# An antibody against ribosomal protein bL21

A glutamine sits on a strand of the bacterial large ribosomal subunit protein bL21, a polar residue at a site that also offers hydrophobic side chains, lysines and acids. The binder is an antibody Fv, numbered sequentially along each chain.

Target: MYAIVKTGGKQYKVAEGDLVKVEKIEGEPGSAVALTPVLVVDGADLTSGDKLENVAVNAEIVEHVRGPKIRGMHYKNKTGYKRRWGHRQALTVLKITGIK

Starting design: VH: QVQLVQSGAEVKKPGASVKVSCKASGYDDGIYFINWVRQAPRQGLEWMGMILVELGVPRYAQKFKDRVTMTRDTSTSTVYMELSSLRSEDTAVYYCARADLPSYGFALSYWGQGTLVTVSS VL: DIVMTQTPLSLSVTPGQPASISCRSSESLLLKKGENYLYWYLHKPGQPPQLLIYLASNRYSGVPDRFSGSGSGTDFTLKISRVEAEDVGVYYCMQNLDLRYTFGGGTKVEIK

Folding the sequences together gives this model.
């Protein structure tokens, strides 16, 4: 059984016990988080739309991390500003504790 | 970009079966459905069913549930639709169409070129 | 099954003039989150159907802005602000509530 969840404008495939890196979510490590499902797949059974109202995808914040370095463009040089070399996306590692 | 390429036109006799293939190409890192939609001459579009490709799980329209079988072969990125006990009313162009995951509400975003199936006595 | 009813069955339009197509569903297509599971397609002769509008009002990538969708619940409209020769074909509304798809009967658009 797995779900597709939407968080931070992105969609993720999740199953119980998974570790998933998502766009940063506020909260302390150990905090519970509920994720918004958009599809649940359980064998031949598909759950979508308003039927998801009673479905909970529960997770726990494990840690906050930074993603890989993203290559940047240096187009601010006209002003003489010092540019940062790169940008690392702020991410949160979640442990999926259940889909109910 | 996703492309769907279907097998060629077929001519069948009443009572036979037809199996149409739909091969996907292009990148894909998601979960998606392949749907089958047909159009008989001078008729509208008619949904026949879909298959969740990752699991090979089909869902059929009520009208076709007793005659249609949808399968997939992940090694070739190909989906199949087989329609049995053919009748002259099954003469149609058969399309496969990909439903993207929920960002477009599972709209039928990418379509194959269509396969003409002619059933003649 | 959810029945989709389109009107009119056909339209003959002078080039550059607007066109409007109505679609009604036998059940509400509005989800509690505010989305309507209603879609518009154009089927041109010799081509596969193409997606124009998803979730009632969103233009699909590459669709000209002369196409717009509106409506909610059971009543929906596709508008073409200025019909061009390339817009000729049969227009279909579709719903996919509960991941079961049904199409309207189609509206043929012609240039007169």

Nothing here is measured: the structures are computed, and each outcome reflects how a prediction rates the variant's interface.

At the start, that glutamine, target Q11, lies against heavy-chain P102, while the light chain meets target S48, G49, D50 and E53. Each variant is compared with its parent, the best design so far.

## CDR-H3 and CDR-L1

True or false: does heavy-chain P102G with light-chain L31E leave binding almost unchanged? False; predicted binding improves greatly, and this variant becomes the parent.

The proline rests against target Q11 and V38, whereas glycine makes a backbone hydrogen bond to target K6, perhaps because the loop is freed from the proline ring. The light-chain glutamate loses leucine's contact with target G49 and sits against the like-charged D50. Heavy-chain L52 gains contact with target L39, and heavy-chain L55 with target K13 and V41. Neither substitution can be credited alone.

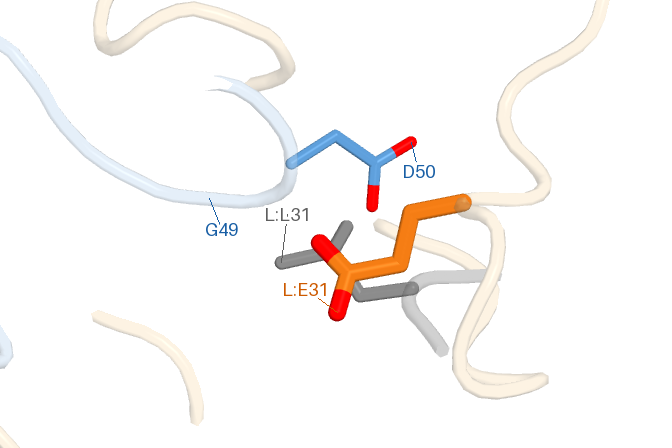
Light-chain L31E beside target G49 and D50, with the old side chain gray, the new one orange and target residues blue. Dashes in these pictures mark polar contacts in a single prediction; the text goes by what most predictions agree on, which may be fewer bonds.

How would light-chain E31D change engagement with the target? It strengthens predicted engagement and is carried forward.

Aspartate remains near target D50 but no longer presses against it. The shorter side chain plausibly eases an unfavorable meeting of two acids.

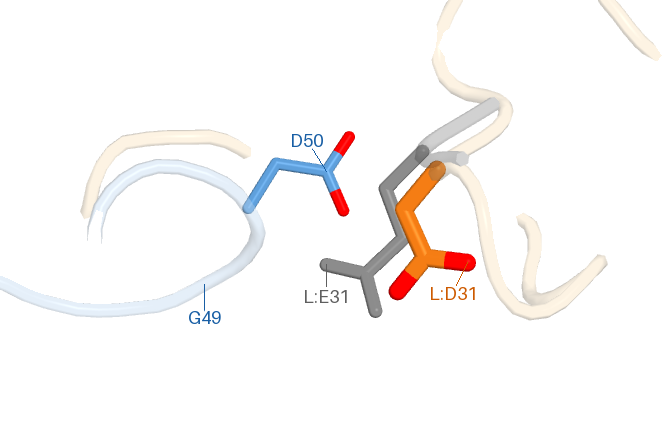
Light-chain E31D beside target G49 and D50.

## The loops around the target's strands

Does heavy-chain L55Y/L101N/S103Q help or hurt? It hurts predicted binding badly.

In the parent, heavy-chain L55 touches target Y2, K13 and V41. Heavy-chain L101 lies against target I4 and L39 and makes a backbone hydrogen bond to Q11, while heavy-chain S103 only grazes the surface. The variant cannot be placed reliably, so the cost of a polar asparagine at a hydrophobic contact is only an inference.

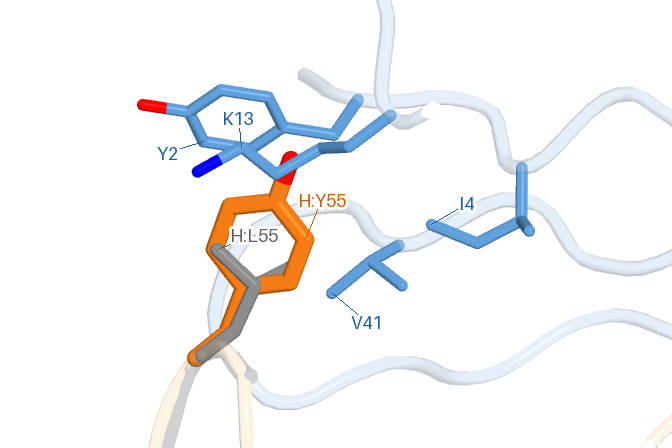
Heavy-chain L55Y, laid onto the parent's pose, with target Y2, I4, K13 and V41.

Could you tell me whether heavy-chain I31V/R59Q/G102P improves affinity? No, predicted affinity drops sharply.

The parent's I31 contacts target I4, Q11, Y12 and K13, its R59 hydrogen-bonds to the backbone of target L46, and its G102 bonds to target K6. Restoring proline may constrain the loop again, but no dependable structure emerges to separate the effects.

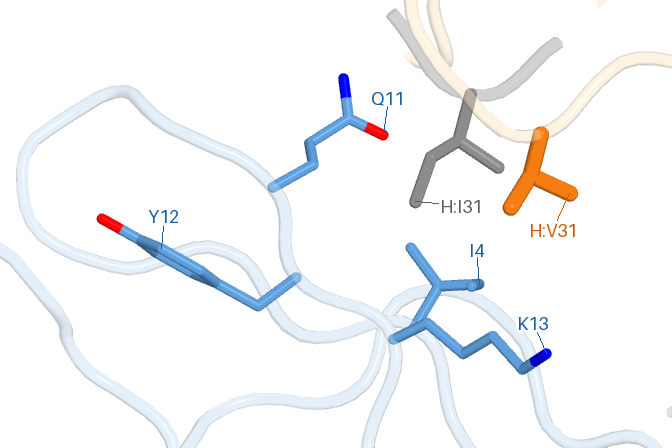
Heavy-chain I31V with target I4, Q11, Y12 and K13.

Would the variant with heavy-chain E54M/R59M and light-chain K32N bind better or worse than the parent? Far worse, according to the prediction.

It removes the charges behind two salt bridges, heavy-chain E54 to target K13 and light-chain K32 to target E53, along with the arginine that bonds to target L46. Their combined loss may matter, though the new arrangement is uncertain.

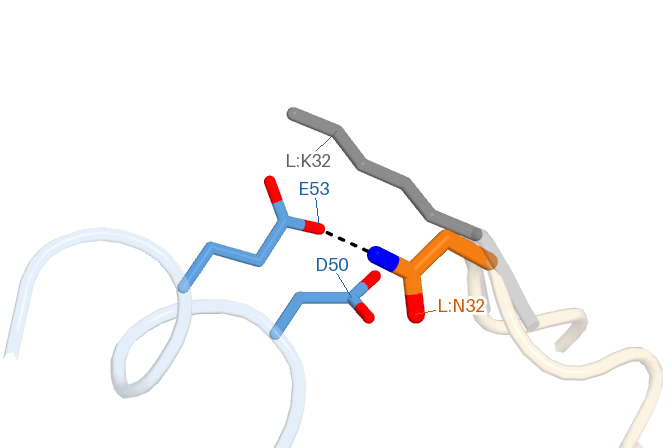
Light-chain K32N with target D50 and E53.

Is binding increased, decreased or unchanged by heavy-chain L55W with light-chain D31R? Greatly decreased, as computed.

Arginine might seem a good partner for target D50, while tryptophan may be too bulky for leucine's place among target Y2, K13 and V41. That would fit the earlier tyrosine variant, but neither isolates the position or yields a trustworthy pose.

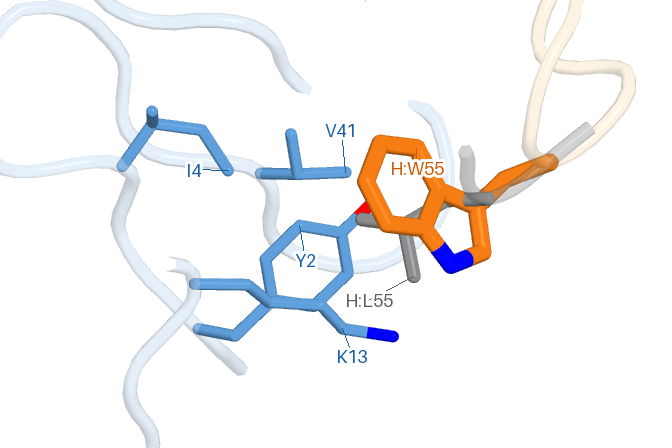
Heavy-chain L55W with target Y2, I4, K13 and V41.

True or false: does heavy-chain I31D/E54D/G102T make little difference to binding? False; predicted binding improves, and all three substitutions pass into the new parent.

The pose shifts, and target K13 changes partners. Heavy-chain D31 trades isoleucine's broad contacts for a salt bridge to that lysine, while the shortened heavy-chain D54 loses steady contact. Heavy-chain T102 brushes target Q11, Y12 and K13 in place of glycine's bond to target K6. Heavy-chain R59 gains a hydrogen bond to target S48, and heavy-chain L101 reaches target Y2, which heavy-chain L55 releases.

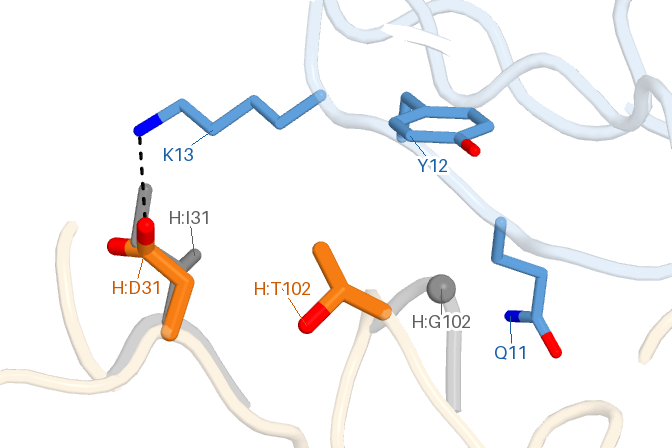
Heavy-chain I31D/G102T with target Q11, Y12 and K13, the old binder laid onto the new pose.

## CDR-H3 and its neighbors

How would heavy-chain F106W with light-chain Y37N/L99G change engagement? It weakens modelled engagement greatly.

Tryptophan keeps phenylalanine's contacts with target V38 and L39 but loses I4. Light-chain G99 gives up target L39 and scarcely reaches S48, and light-chain N37 loses tyrosine's faint contacts. The backbone hydrogen bond from heavy-chain Y104 to target Q11 also disappears. Poorer coverage of the hydrophobic surface is a likely contributor.

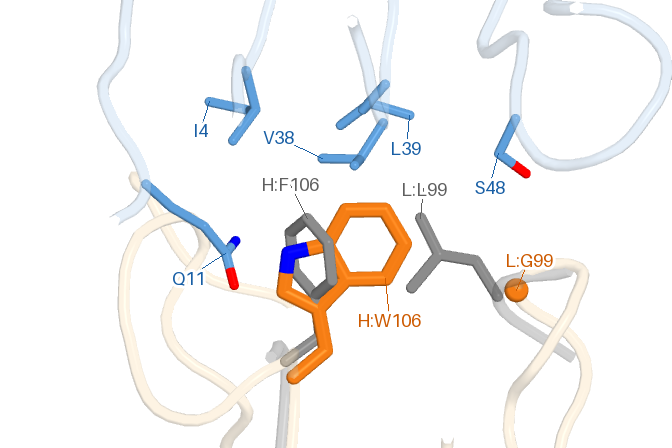
Heavy-chain F106W and light-chain L99G with target I4, Q11, V38, L39 and S48.

Does heavy-chain L101V/S103D help or hurt? It hurts, with a large fall in expected binding.

Valine retains target I4 and the backbone bond to Q11 but seems too short to reach Y2. Aspartate, like serine, only skims target Q11. Heavy-chain Y104 again loses its bond, and either substitution could be responsible.

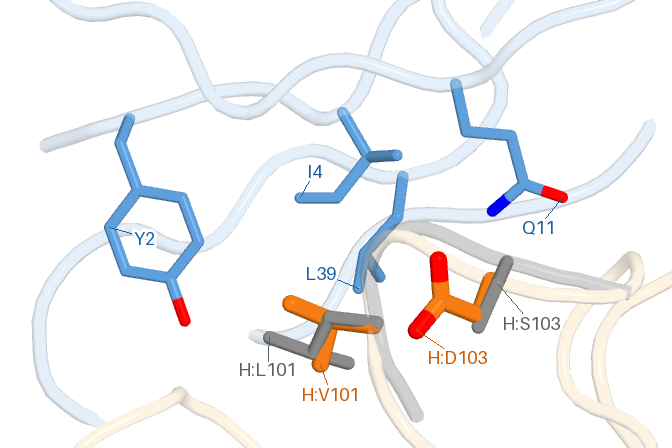
Heavy-chain L101V/S103D with target Y2, I4, Q11 and L39.

Can you say whether heavy-chain L101P/T102G/S103T improves affinity? No, computed affinity drops steeply.

Proline has neither a backbone NH nor leucine's reach, so it could disturb both the bonding to target Q11 and the packing on Y2 and I4. With accompanying substitutions and no reliable placement, this remains conjecture.

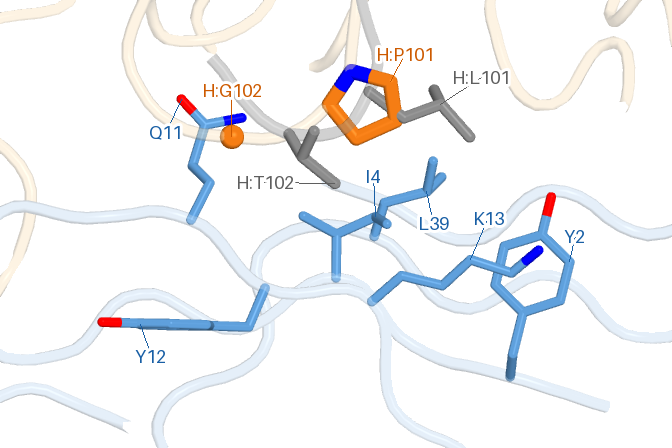
Heavy-chain L101P/T102G, laid onto the parent's pose, with target Y2, I4, Q11, Y12, K13 and L39.

Would heavy-chain T102G alone bind better or worse than the parent? It is predicted to bind far worse.

Threonine touches target Q11, Y12 and K13 only lightly, and glycine still brushes Q11, yet heavy-chain Y104 loses its backbone bond. Glycine serves in earlier parents, so context appears to matter. In this pose, threonine may steady the loop without proline's restrictions.

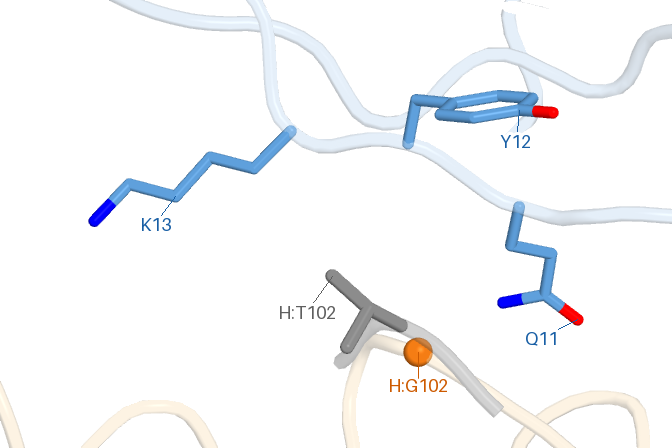
Heavy-chain T102G with target Q11, Y12 and K13.

## Around target L46

Is binding increased, decreased or unchanged by heavy-chain L52V/G105I? Decreased, in the prediction.

Valine contacts target L46 instead of V41. Isoleucine keeps glycine's backbone bond to target Q11 and adds packing there. However, heavy-chain F33 loses target L46 and light-chain L99 loses target S48, which may outweigh the gains.

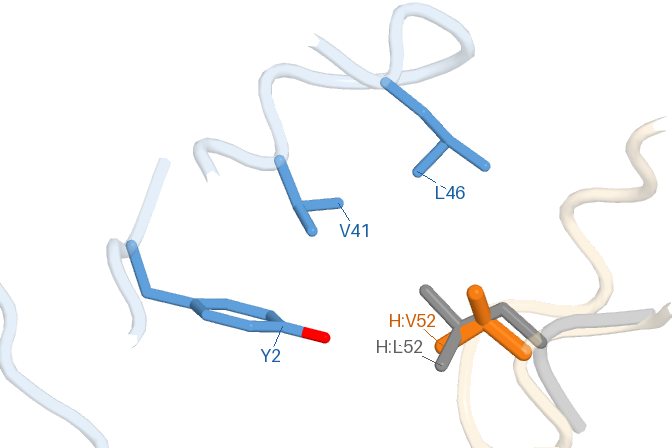
Heavy-chain L52V with target Y2, V41 and L46.

True or false: does heavy-chain F33L/R59T leave binding much as it is? False; predicted binding deteriorates severely.

Phenylalanine covers target L39 and L46, and arginine hydrogen-bonds to target L46 and S48. Neither smaller replacement keeps steady contact, and heavy-chain Y104 loses its bond to target Q11. New packing by heavy-chain L52 and light-chain E35 apparently cannot compensate.

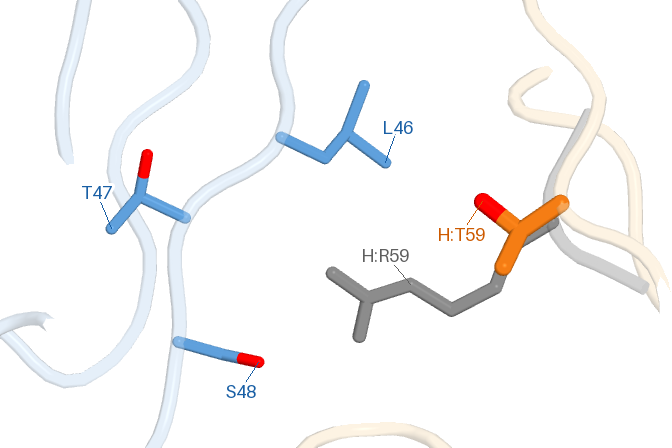
Heavy-chain R59T with target L46, T47 and S48.

How would heavy-chain F33A alone change engagement? It weakens predicted engagement.

Alanine loses the ring's contacts with target L39 and L46, suggesting that hydrophobic bulk matters here. Heavy-chain L52 picks up target L46 and heavy-chain D54 bonds to target Y2, but light-chain K32 loses its salt bridge. The steeper fall with F33L/R59T hints that the arginine contributes too.

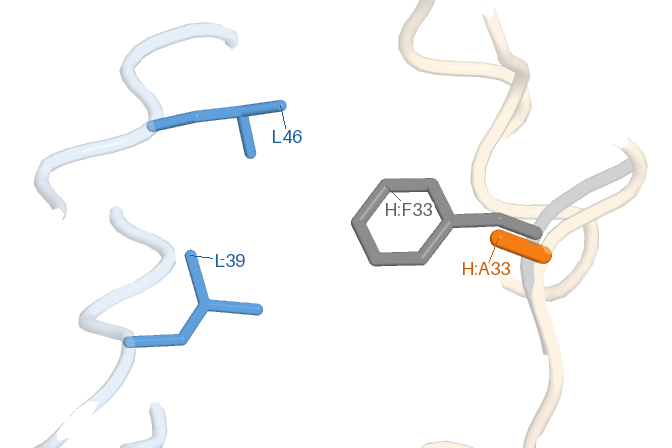
Heavy-chain F33A with target L39 and L46.

## The light chain at the acidic edge

Does light-chain D98K help or hurt? It hurts modelled binding.

Lysine preserves the backbone bond to target S48 and the contact with G49, and even adds a salt bridge to target D50. These contacts do not explain the decline.

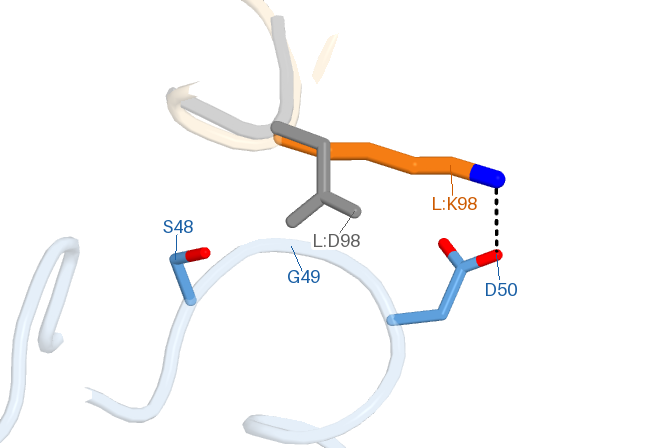
Light-chain D98K with target S48, G49 and D50.

Could you tell me whether light-chain K32L improves affinity? No, predicted affinity is about steady, and the parent stays.

The salt bridge to target E53 gives way to a glancing touch. That bridge seems to contribute little, as is common when water competes for charged groups.

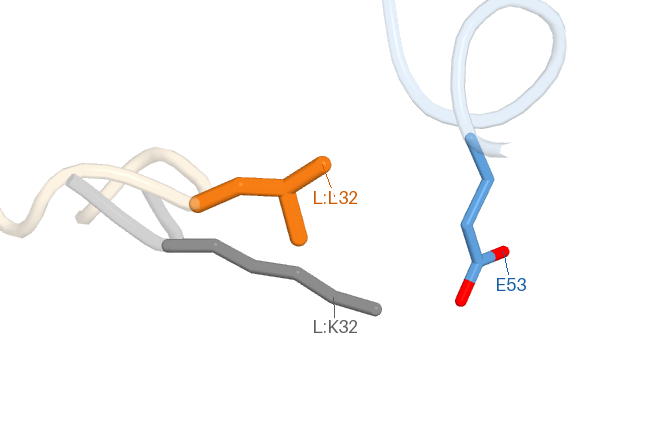
Light-chain K32L with target E53.

## The whole interface

The best design carries heavy-chain I31D/E54D/P102T and light-chain L31D relative to the start. Its interface is confidently modelled, and its predicted binding is far better than the starting design's.

Final design: VH: QVQLVQSGAEVKKPGASVKVSCKASGYDDGDYFINWVRQAPRQGLEWMGMILVDLGVPRYAQKFKDRVTMTRDTSTSTVYMELSSLRSEDTAVYYCARADLTSYGFALSYWGQGTLVTVSS VL: DIVMTQTPLSLSVTPGQPASISCRSSESLLDKKGENYLYWYLHKPGQPPQLLIYLASNRYSGVPDRFSGSGSGTDFTLKISRVEAEDVGVYYCMQNLDLRYTFGGGTKVEIK

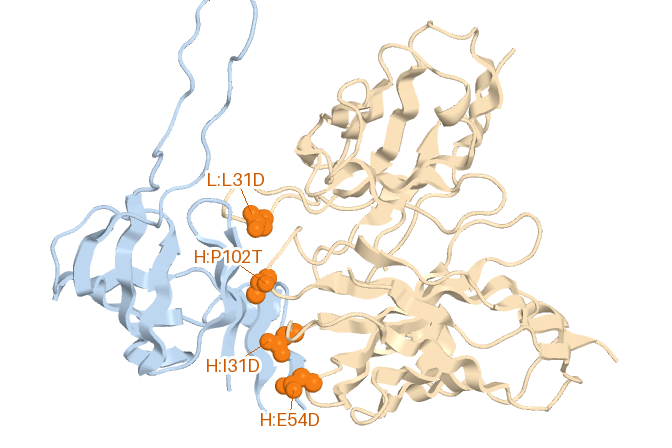
The final complex, with the target pale blue, the binder pale orange and side chains that differ from the start as orange spheres.

The predictions favor a CDR-H3 that makes backbone hydrogen bonds to target Q11 from heavy-chain L101, Y104 and G105, with threonine preferred over glycine at 102 in this pose. Every variant seen to lose the Y104 bond fares far worse.

Around that loop, they favor sizeable hydrophobic side chains: heavy-chain L101 on target Y2 and I4, heavy-chain F106 on target I4, V38 and L39, heavy-chain F33 on target L39 and L46, heavy-chain L52 on target V41, and light-chain L99 on target L39. Of these, only F33 is tested alone. The preferred polar arrangement has an acid at heavy-chain 31 facing target K13, arginine at heavy-chain 59 reaching target L46 and S48, and aspartate rather than glutamate at light-chain 31.

The predictions disfavor trimming the hydrophobic contacts and, less certainly, proline at heavy-chain 101 or 102 and large aromatics at heavy-chain 55. They give little reason to pursue salt bridges at the acidic edge, where the one to target E53 is dispensable and the lysine that adds one to target D50 lowers predicted binding.